# Side-chain changes at the interface between a nanobody and MinC

The target is the probable septum site-determining protein MinC from *Exiguobacterium*.

Target sequence, possibly a single domain of the protein: MIERKRYVTMKGHRGGLAVYVNERCSVDEFLDDLELTLADKSVENGRAVPITFFFGRRYVDEGVVTAVESIVARHDSFSFNGYDSECLTKDEAKALYGERTFHYFGGTARSGHVVDVEGSIVVIGDINPGAVVHATGSIYCLGALRGTVHAGKGGNHQAVIAASVLQPKWISISDFVYEDPDDAPIQALDMGCAFVGETGVEFSRLQTVPLARMDQFAIDSERG

Starting nanobody, numbered sequentially along the chain: QVQLQESGGGLVQPGGSLRLSCAASGFTLGDNWNYWVRQAPEKGLEWVSTIYPGDSSTYYKDSVKGRFTVSRDNAKNTLYLQMNSLKPEDAAQYYCATLVQDQGGKMYRGQGTQVTVSS

The two are predicted to dock like this:
């Protein structure tokens, strides 16, 4: 028995209870404290109180979750309602935050270069004809964009393509395609942005596009 | 000389199937990026699917996932789009498009084939 040190904290939560688990103790330490805490708090009231577990920045694997469920199942007064952890696998993070991830590519994407990312990309350089850049989020080019690009791949209509000089021949945003006409090509647009408007892909200067049409940056510091 | 020729369009009832083909000449489809795009009347071009060179990984717009399958037969230099469970919103002129690297990175698109979904 681990005496006197508390590793779990119970608080009221919408529709039940929240249990906050110490991030720095061993798994055995908090499981032992949880068993004792549920035993002390058990009351006969006819209905199980749902508990949601909050692990903070502790990674929990399937074995830990199973152990927690088993402890809760031994106490009629409570039921397991789920858990949250700020520490996710890479696949879990992609499922939850995939399109908010930013990638950086330093240099020019030349003919034959292929860049394909989950999330948004900032190219610090040019995207030349014959280069291919695909992203599930936005594509930002700190140079001249003249290659083949596809932003919002997978259905993100809010994705944008922005460049210091935007002179596309063929670009896509989400499901919408722009093909520059051979007989009336668009002029290069300084500080240009392509986005999905009411009639398909539209172009404007970047400073006139509302920020609500752009991806948010990933904000990991607010999770800590 | 780069040429793309689509075929296999037609009239089909909702829930029906069609298989589109795109025969290529003047370049090798398998070495290049291949796309299916479509255009409904009075609308812009819409991306439908992509098949990658090399490993032939495939990607689809959300509304066609599970219903459409893009494939490529490198021996016949032909791109295919198998369309199942067709809906009225799938009615469009369908085009294959290919980024041909050895032509200065130019995108080529065929003349298209019409798909009509109606009872």
């Amino acid at each position: 028995m681990i005496e006197r040190k508390r590793y779990v904290t119970m608080k009221g939560h919408r529709g039940g209870l929240a249990v906050y688990v110490n991030e720095r103790c061993s798994v055995d330490e908090f499981l032992d404290d949880l068993e004792l805490t549920l035993a002390d708090k058990s009351v006969e009231n006819g209905r199980a109180v749902p508990i949601t577990f909050f692990f903070g920045r502790r990674y929990v694997d399937e074995g830990v979750v199973t152990a927690v469920e088993s402890i809760v199942a031994r106490h009629d007064s409570f039921s397991f309602n789920g858990y949250d952890s700020e520490c996710l696998t890479k696949d879990e993070a992609k499922a939850l935050y995939g399109e908010r991830t930013f990638h950086y590519f330093g240099g020019t994407a030349r003919s034959g270069h292929v860049v394909d990312v989950e999330g948004s990309i900032v190219v610090i350089g040019d995207i030349n004809p014959g280069a291919v850049v695909h992203a599930t989020g936005s594509i930002y080019c700190l140079g001249a964009l003249r290659g083949t690009v596809h932003a919002g791949k997978g259905g993100n209509h809010q994705a944008v393509i922005a460049a210091s000089v935007l002179q596309p021949k063929w670009i896509s945003i989400s499901d919408f395609v722009y093909e520059d006409p051979d007989d009336a090509p668009i002029q290069a647009l300084d500080m240009g942005c392509a986005f999905v408007g009411e009639t398909g892909v539209e172009f404007s200067r970047l400073q006139t596009v509302p920020l609500a049409r752009m991806d948010q940056f990933a904000i990991d510091s607010e999770r800590g | 000389q780069v040429q793309l020729q689509e075929s296999g369009g037609g009239l089909v009832q909702p829930g029906g199937s069609l298989r589109l083909s795109c025969a290529a000449s003047g370049f090798t489809l398998g070495d290049n990026w291949n796309y299916w795009v479509r255009q409904a009347p009075e609308k812009g071009l819409e991306w439908v699917s992509t098949i990658y060179p090399g490993d032939s990984s495939t990607y689809y717009k959300d509304s066609v996932k599970g219903r459409f399958t893009v494939s490529r037969d490198n021996a016949k230099n032909t791109l295919y789009l198998q369309m199942n469970s067709l809906k009225p919103e799938d009615a469009a002129q369908y085009y294959c498009a290919t980024l041909v690297q050895d032509q200065g990175g130019k995108m080529y698109r065929g003349q298209g084939t019409q798909v009509t979904v109606s009872s």

All structures and effects described here come from computational prediction, and none has been confirmed by experiment.

## The CDR3 loop

The first variant, L99D, places a carboxylate in CDR3, where the binder's Leu99 lightly contacts Gly130, Val132 and Thr148 of MinC. Predicted affinity decreases relative to the starting design, which remains the reference, the best design so far. No reliable arrangement of the complex emerges, so the contacts of Asp99 are unknown. One possible cost is stripping water from a charged group beside a partly nonpolar surface.

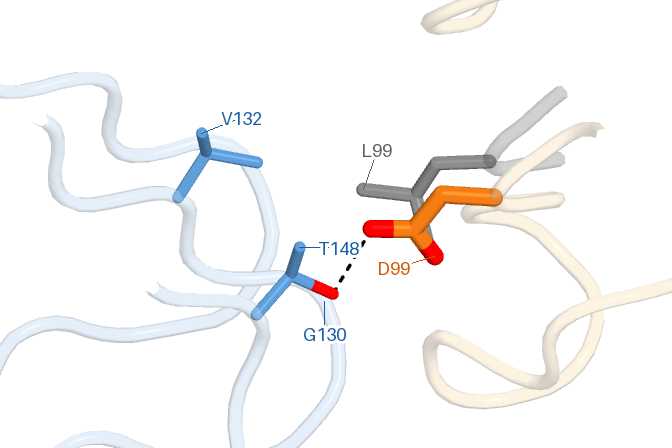
L99D is shown with MinC Gly130, Val132 and Thr148, with the old side chain in gray, the new one in orange and target residues in blue. Throughout, dashed lines are the polar contacts of just the one model drawn; the text goes by what most predictions agree on, which may be fewer bonds.

Further along CDR3, G105A adds a methyl group to a glycine that grazes the target's Gly130. The change is computed to be unfavorable and is not retained. The binding geometry becomes uncertain, perhaps because there is little room for a side chain, or because the loop needs a backbone conformation that glycine adopts most easily.

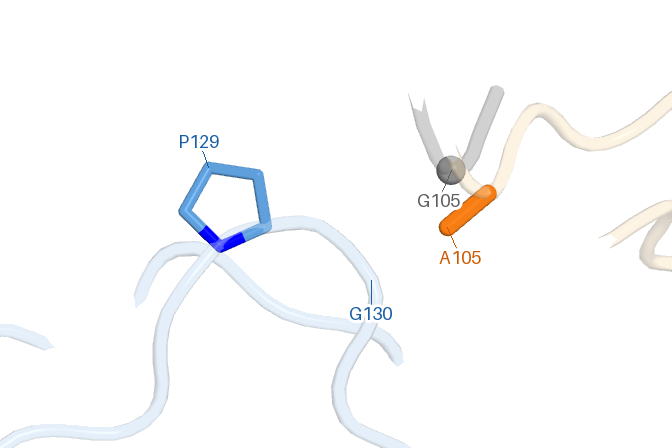
G105A is shown beside Pro129 and Gly130 of MinC.

L99N substitutes a neutral amide for the leucine that brushes MinC Gly130, Val132 and Thr148. Predicted affinity is essentially unchanged, and the reference keeps Leu99. Asn99 rests against the target's Thr148 and forms a hydrogen bond with it, which may offset the loss of weak nonpolar contacts. Since asparagine and aspartate are similar in shape, the comparison points to charge as the difficulty with L99D in this background.

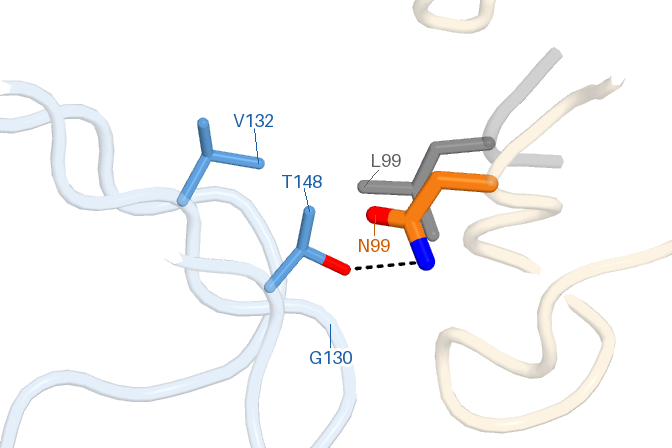
L99N appears with target residues Gly130, Val132 and Thr148.

The binder's Met107, also in CDR3, lies against Trp170 on a strand of MinC, and M107Y exchanges its flexible thioether for an aromatic ring. This variant underperforms in silico and is set aside. It cannot be placed on the target with confidence. A rigid ring may be less able than methionine to conform to the tryptophan surface.

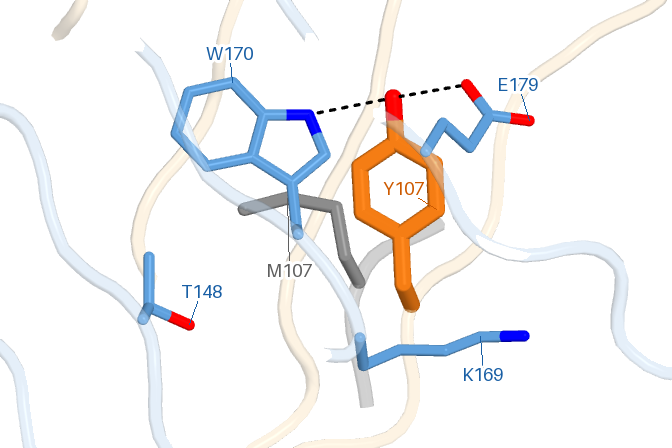
M107Y is drawn among MinC Thr148, Lys169, Trp170 and Glu179.

G104M gives a long side chain to a CDR3 glycine that makes only marginal contact with the target's Pro129. The change is expected to hurt, so Gly104 stays. No dependable structure is available to explain the effect, although a loss of backbone freedom in the loop is plausible.

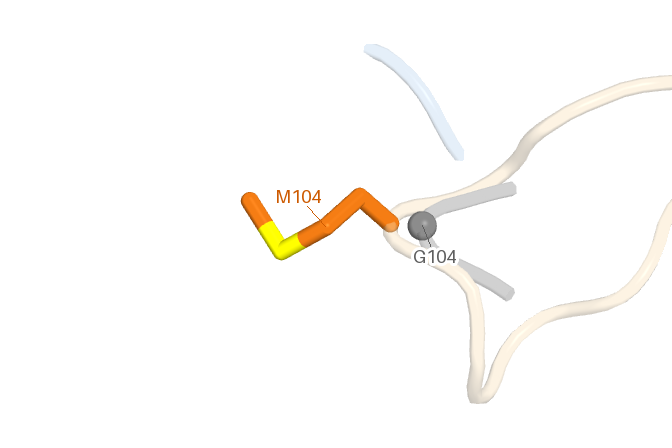
G104M is shown with no target residue close enough to be drawn.

## CDR2 and the periphery

In CDR2, S57K replaces a serine that has no consistent contact with MinC. Predicted affinity increases, and the variant becomes the reference. Lys57 has no consistent partner in this structure either, and the binder's Tyr52 loses its hydrogen bond to the target's Lys153. The contacts therefore do not explain the gain, though longer-range attraction to acidic target residues could contribute.

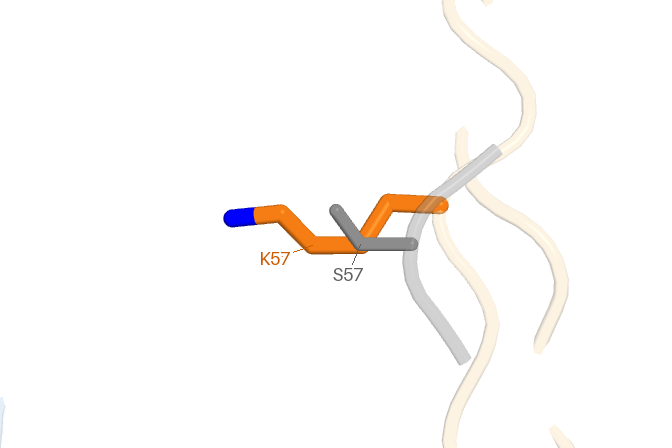
S57K is shown without target residues, as none lies near enough.

## CDR3 and CDR1 against the target's loops and strands

M107V shortens the binder side chain that lies on MinC Trp170 and introduces a branch near the backbone. It is predicted to destabilize the complex markedly, and Met107 is kept. The resulting interface is poorly defined. Valine probably lacks the reach of methionine and, like tyrosine, cannot reproduce its adaptable shape.

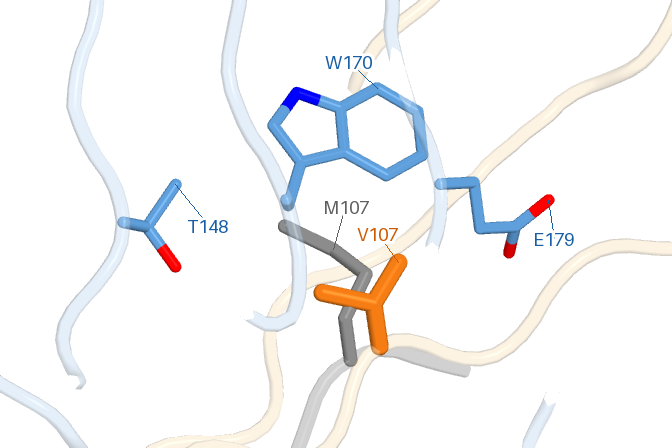
M107V is shown with Thr148, Trp170 and Glu179 of the target.

Another variant combines Y35L in CDR1 with G105F in CDR3. In the reference, Tyr35 makes glancing contact with MinC Val132, His134 and Thr148, while Gly105 skims the target's Pro129 and Gly130. The pair is computed to be strongly unfavorable, and neither change is carried forward. No credible binding mode is found. Crowding by phenylalanine and removal of the tyrosine ring are both possible causes, and this variant cannot separate them.

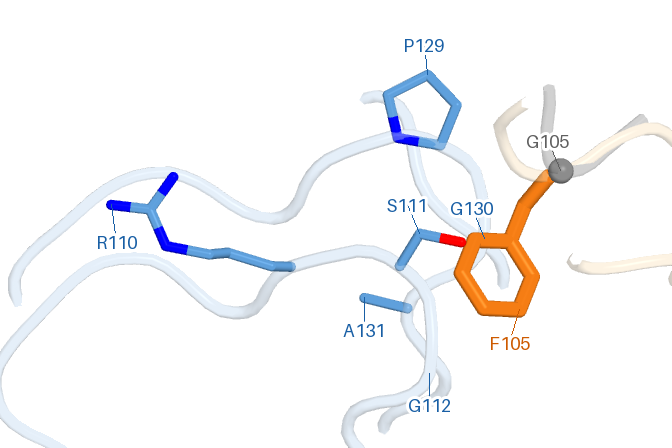
G105F, with the variant laid onto the earlier design's pose, is shown near MinC Ser111, Gly112, Pro129 and Gly130.

G105L alters the same glycine alone, placing leucine where the binder just meets MinC Pro129 and Gly130. Predicted affinity decreases sharply, leaving the reference as it is. The nanobody's placement is again uncertain. Together with the alanine result, this suggests that position 105 has little tolerance for a side chain, whether for steric or conformational reasons.

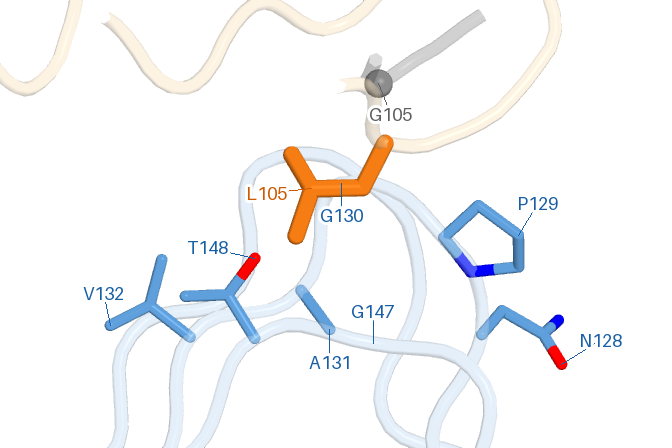
G105L, with the variant superposed on the earlier design's pose, is shown with target residues including Pro129, Gly130, Val132 and Thr148.

Y35S and M107W together shrink the tyrosine bordering the target's Val132, His134 and Thr148 and enlarge the methionine lying on its Trp170. The variant underperforms in silico by a wide margin and is dropped. Its contacts cannot be assigned reliably, nor can the loss be attributed to either change. It does agree with the earlier indications that Met107 is hard to replace.

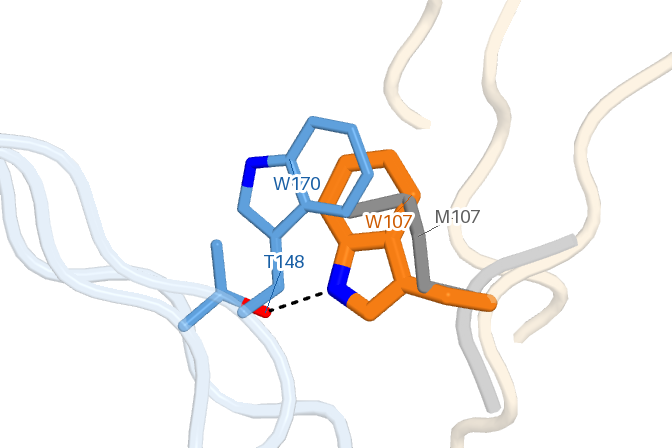
M107W is drawn beside MinC Thr148 and Trp170.

D102S removes a negative charge from a CDR3 position with no persistent target contact. The change is expected to help, and Ser102 joins Lys57 in the reference. Serine makes no persistent contact either, so no direct interaction accounts for the result. Both retained changes make the binder more positive, which might suit a target with excess acidic residues, but an effect on loop conformation is also possible.

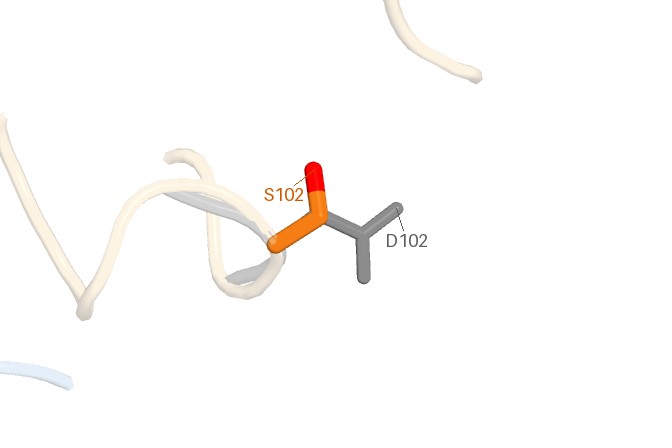
D102S is shown with no MinC residue within drawing distance.

L99D is now tested in the background containing Lys57 and Ser102, where Leu99 sits against the target's Gly130. Here it is predicted to destabilize the complex severely, and leucine is retained. The prediction does not settle on a trustworthy interface. In these surroundings, aspartate may give up a packing contact and pay a desolvation cost without adequate compensation.

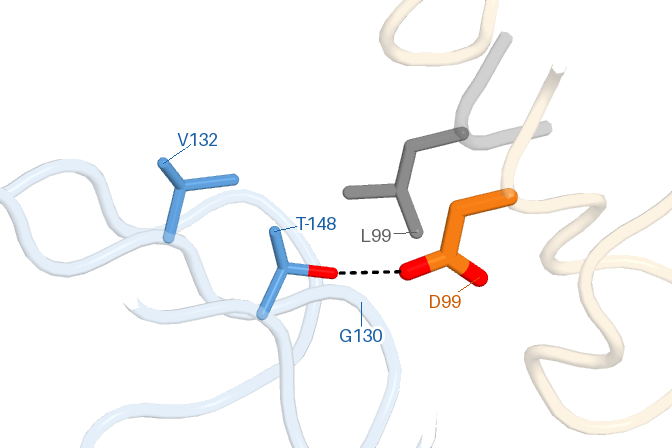
L99D is shown alongside Gly130, Val132 and Thr148 of MinC.

At the base of CDR3, A97V enlarges an alanine that nestles against MinC Trp170. The change is computed to be highly unfavorable and is discarded. Although no well-defined complex results, crowding is a reasonable inference: the binder's Val37 and Met107 also adjoin this tryptophan and may leave no space for two more methyl groups.

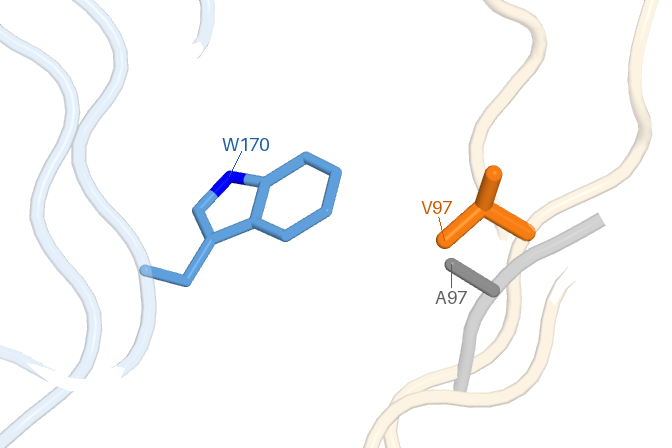
A97V is shown next to the target's Trp170.

## The surface around MinC Val114, Val132 and Gly130

In CDR1, W33V replaces the large indole that covers MinC Val114 and Val132 with a compact aliphatic group. Predicted affinity increases greatly, and this variant becomes the reference. Val33 preserves contact with both target valines, while the binder's Tyr35 now lies against MinC His134 and hydrogen bonds to it. Elsewhere, the binder's Trp47 gains packing against the target's Asp175 as binder Glu46 loses it, and binder Tyr52 gives up a hydrogen bond to MinC Asp116. The smaller residue probably satisfies the hydrophobic patch while allowing its neighbors to settle more favorably against the strands.

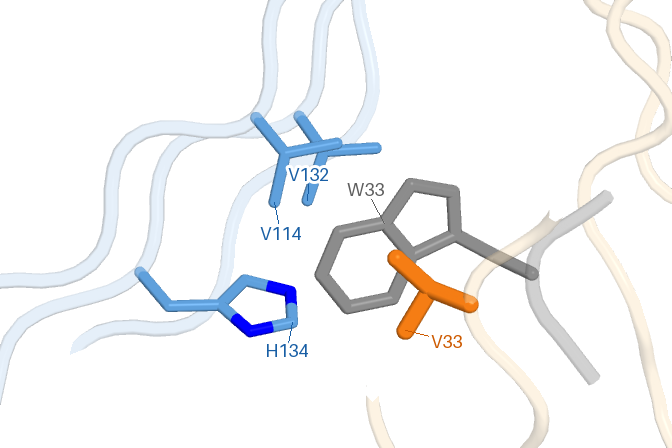
W33V is shown with MinC Val114, Val132 and His134.

L99D is next paired with Q101L in CDR3. In the reference, Leu99 contacts MinC Gly130, and Gln101 forms hydrogen bonds to the target's Ser111 and to the backbone of its Gly112 and Gly130. The combination outperforms the reference in silico, and both changes are kept. Asp99 hydrogen bonds to MinC Thr148, as Asn99 does in the earlier variant, while Leu101 trades the glutamine's polar interactions for packing against the two target glycines. Glycines leave the backbone exposed, which may offer leucine a close fit.

Because L99D alone is computed to be unfavorable in two earlier backgrounds, its effect appears to depend on context. Leu101, the previously introduced Val33, or both may allow aspartate to reach its partner. Alternatively, Q101L may outweigh a continuing cost at position 99, so neither change can be credited individually.

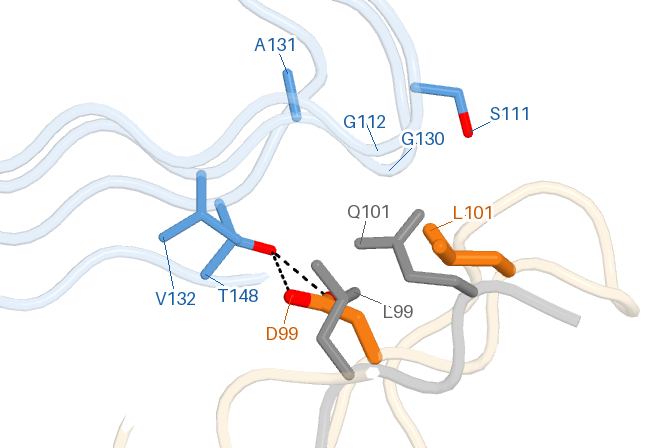
Q101L and L99D are shown with MinC Ser111, Gly112, Gly130, Ala131, Val132 and Thr148.

## The interface as a whole

The best design of the series carries W33V, S57K, L99D, Q101L and D102S. It far outperforms the starting nanobody in silico, and its interface is predicted with confidence.

Final sequence: QVQLQESGGGLVQPGGSLRLSCAASGFTLGDNVNYWVRQAPEKGLEWVSTIYPGDSKTYYKDSVKGRFTVSRDNAKNTLYLQMNSLKPEDAAQYYCATDVLSQGGKMYRGQGTQVTVSS

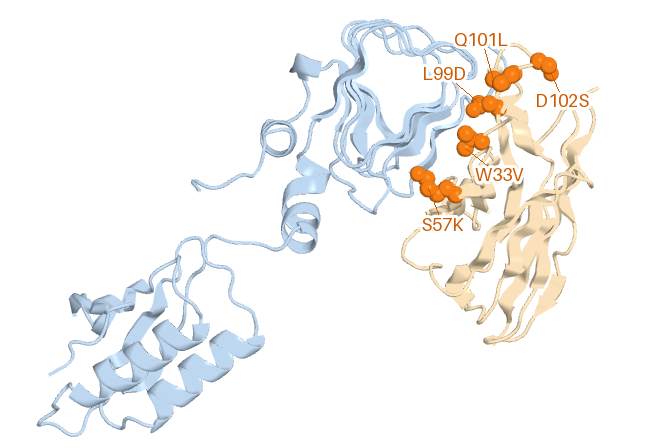
The whole final complex is shown with MinC in pale blue, the nanobody in pale orange and the side chains that differ from the start as orange spheres.

The predictions favor a binder that engages MinC through its framework as well as its loops. Framework residues Leu45 and Trp47 form backbone hydrogen bonds with the target's Val177 and Asp175, respectively, while the binder's Lys61 and Arg109 form salt bridges with MinC Asp175 and Glu179. These binder positions are not varied, so their importance is inferred from the structure alone. The target's Trp170 is surrounded by the binder's Val37, Leu45, Ala97, Met107 and Arg109, with a small residue preferred at 97 and flexible methionine at 107.

Over MinC Val114, Val132 and His134, the favored arrangement is a compact hydrophobic residue at binder position 33, with Tyr35 and Tyr52 hydrogen bonding to the histidine. In the final complex, Tyr52 also regains its bond to the target's Lys153, and MinC Asp116 receives a hydrogen bond from the binder's Tyr59 and a salt bridge from its Lys57. That bridge supports a positive charge at 57, although it is absent when lysine is first introduced.

In CDR3, the predictions favor Asp99 together with Leu101 in the Val33 background, serine over aspartate at 102, and glycine at 104 and 105. They argue against tryptophan at 33, added bulk at 97 or at either glycine, and aromatic or short branched replacements for Met107. Aspartate at 99 is likewise best avoided without the accompanying changes under which it is modelled to reach the target's Thr148.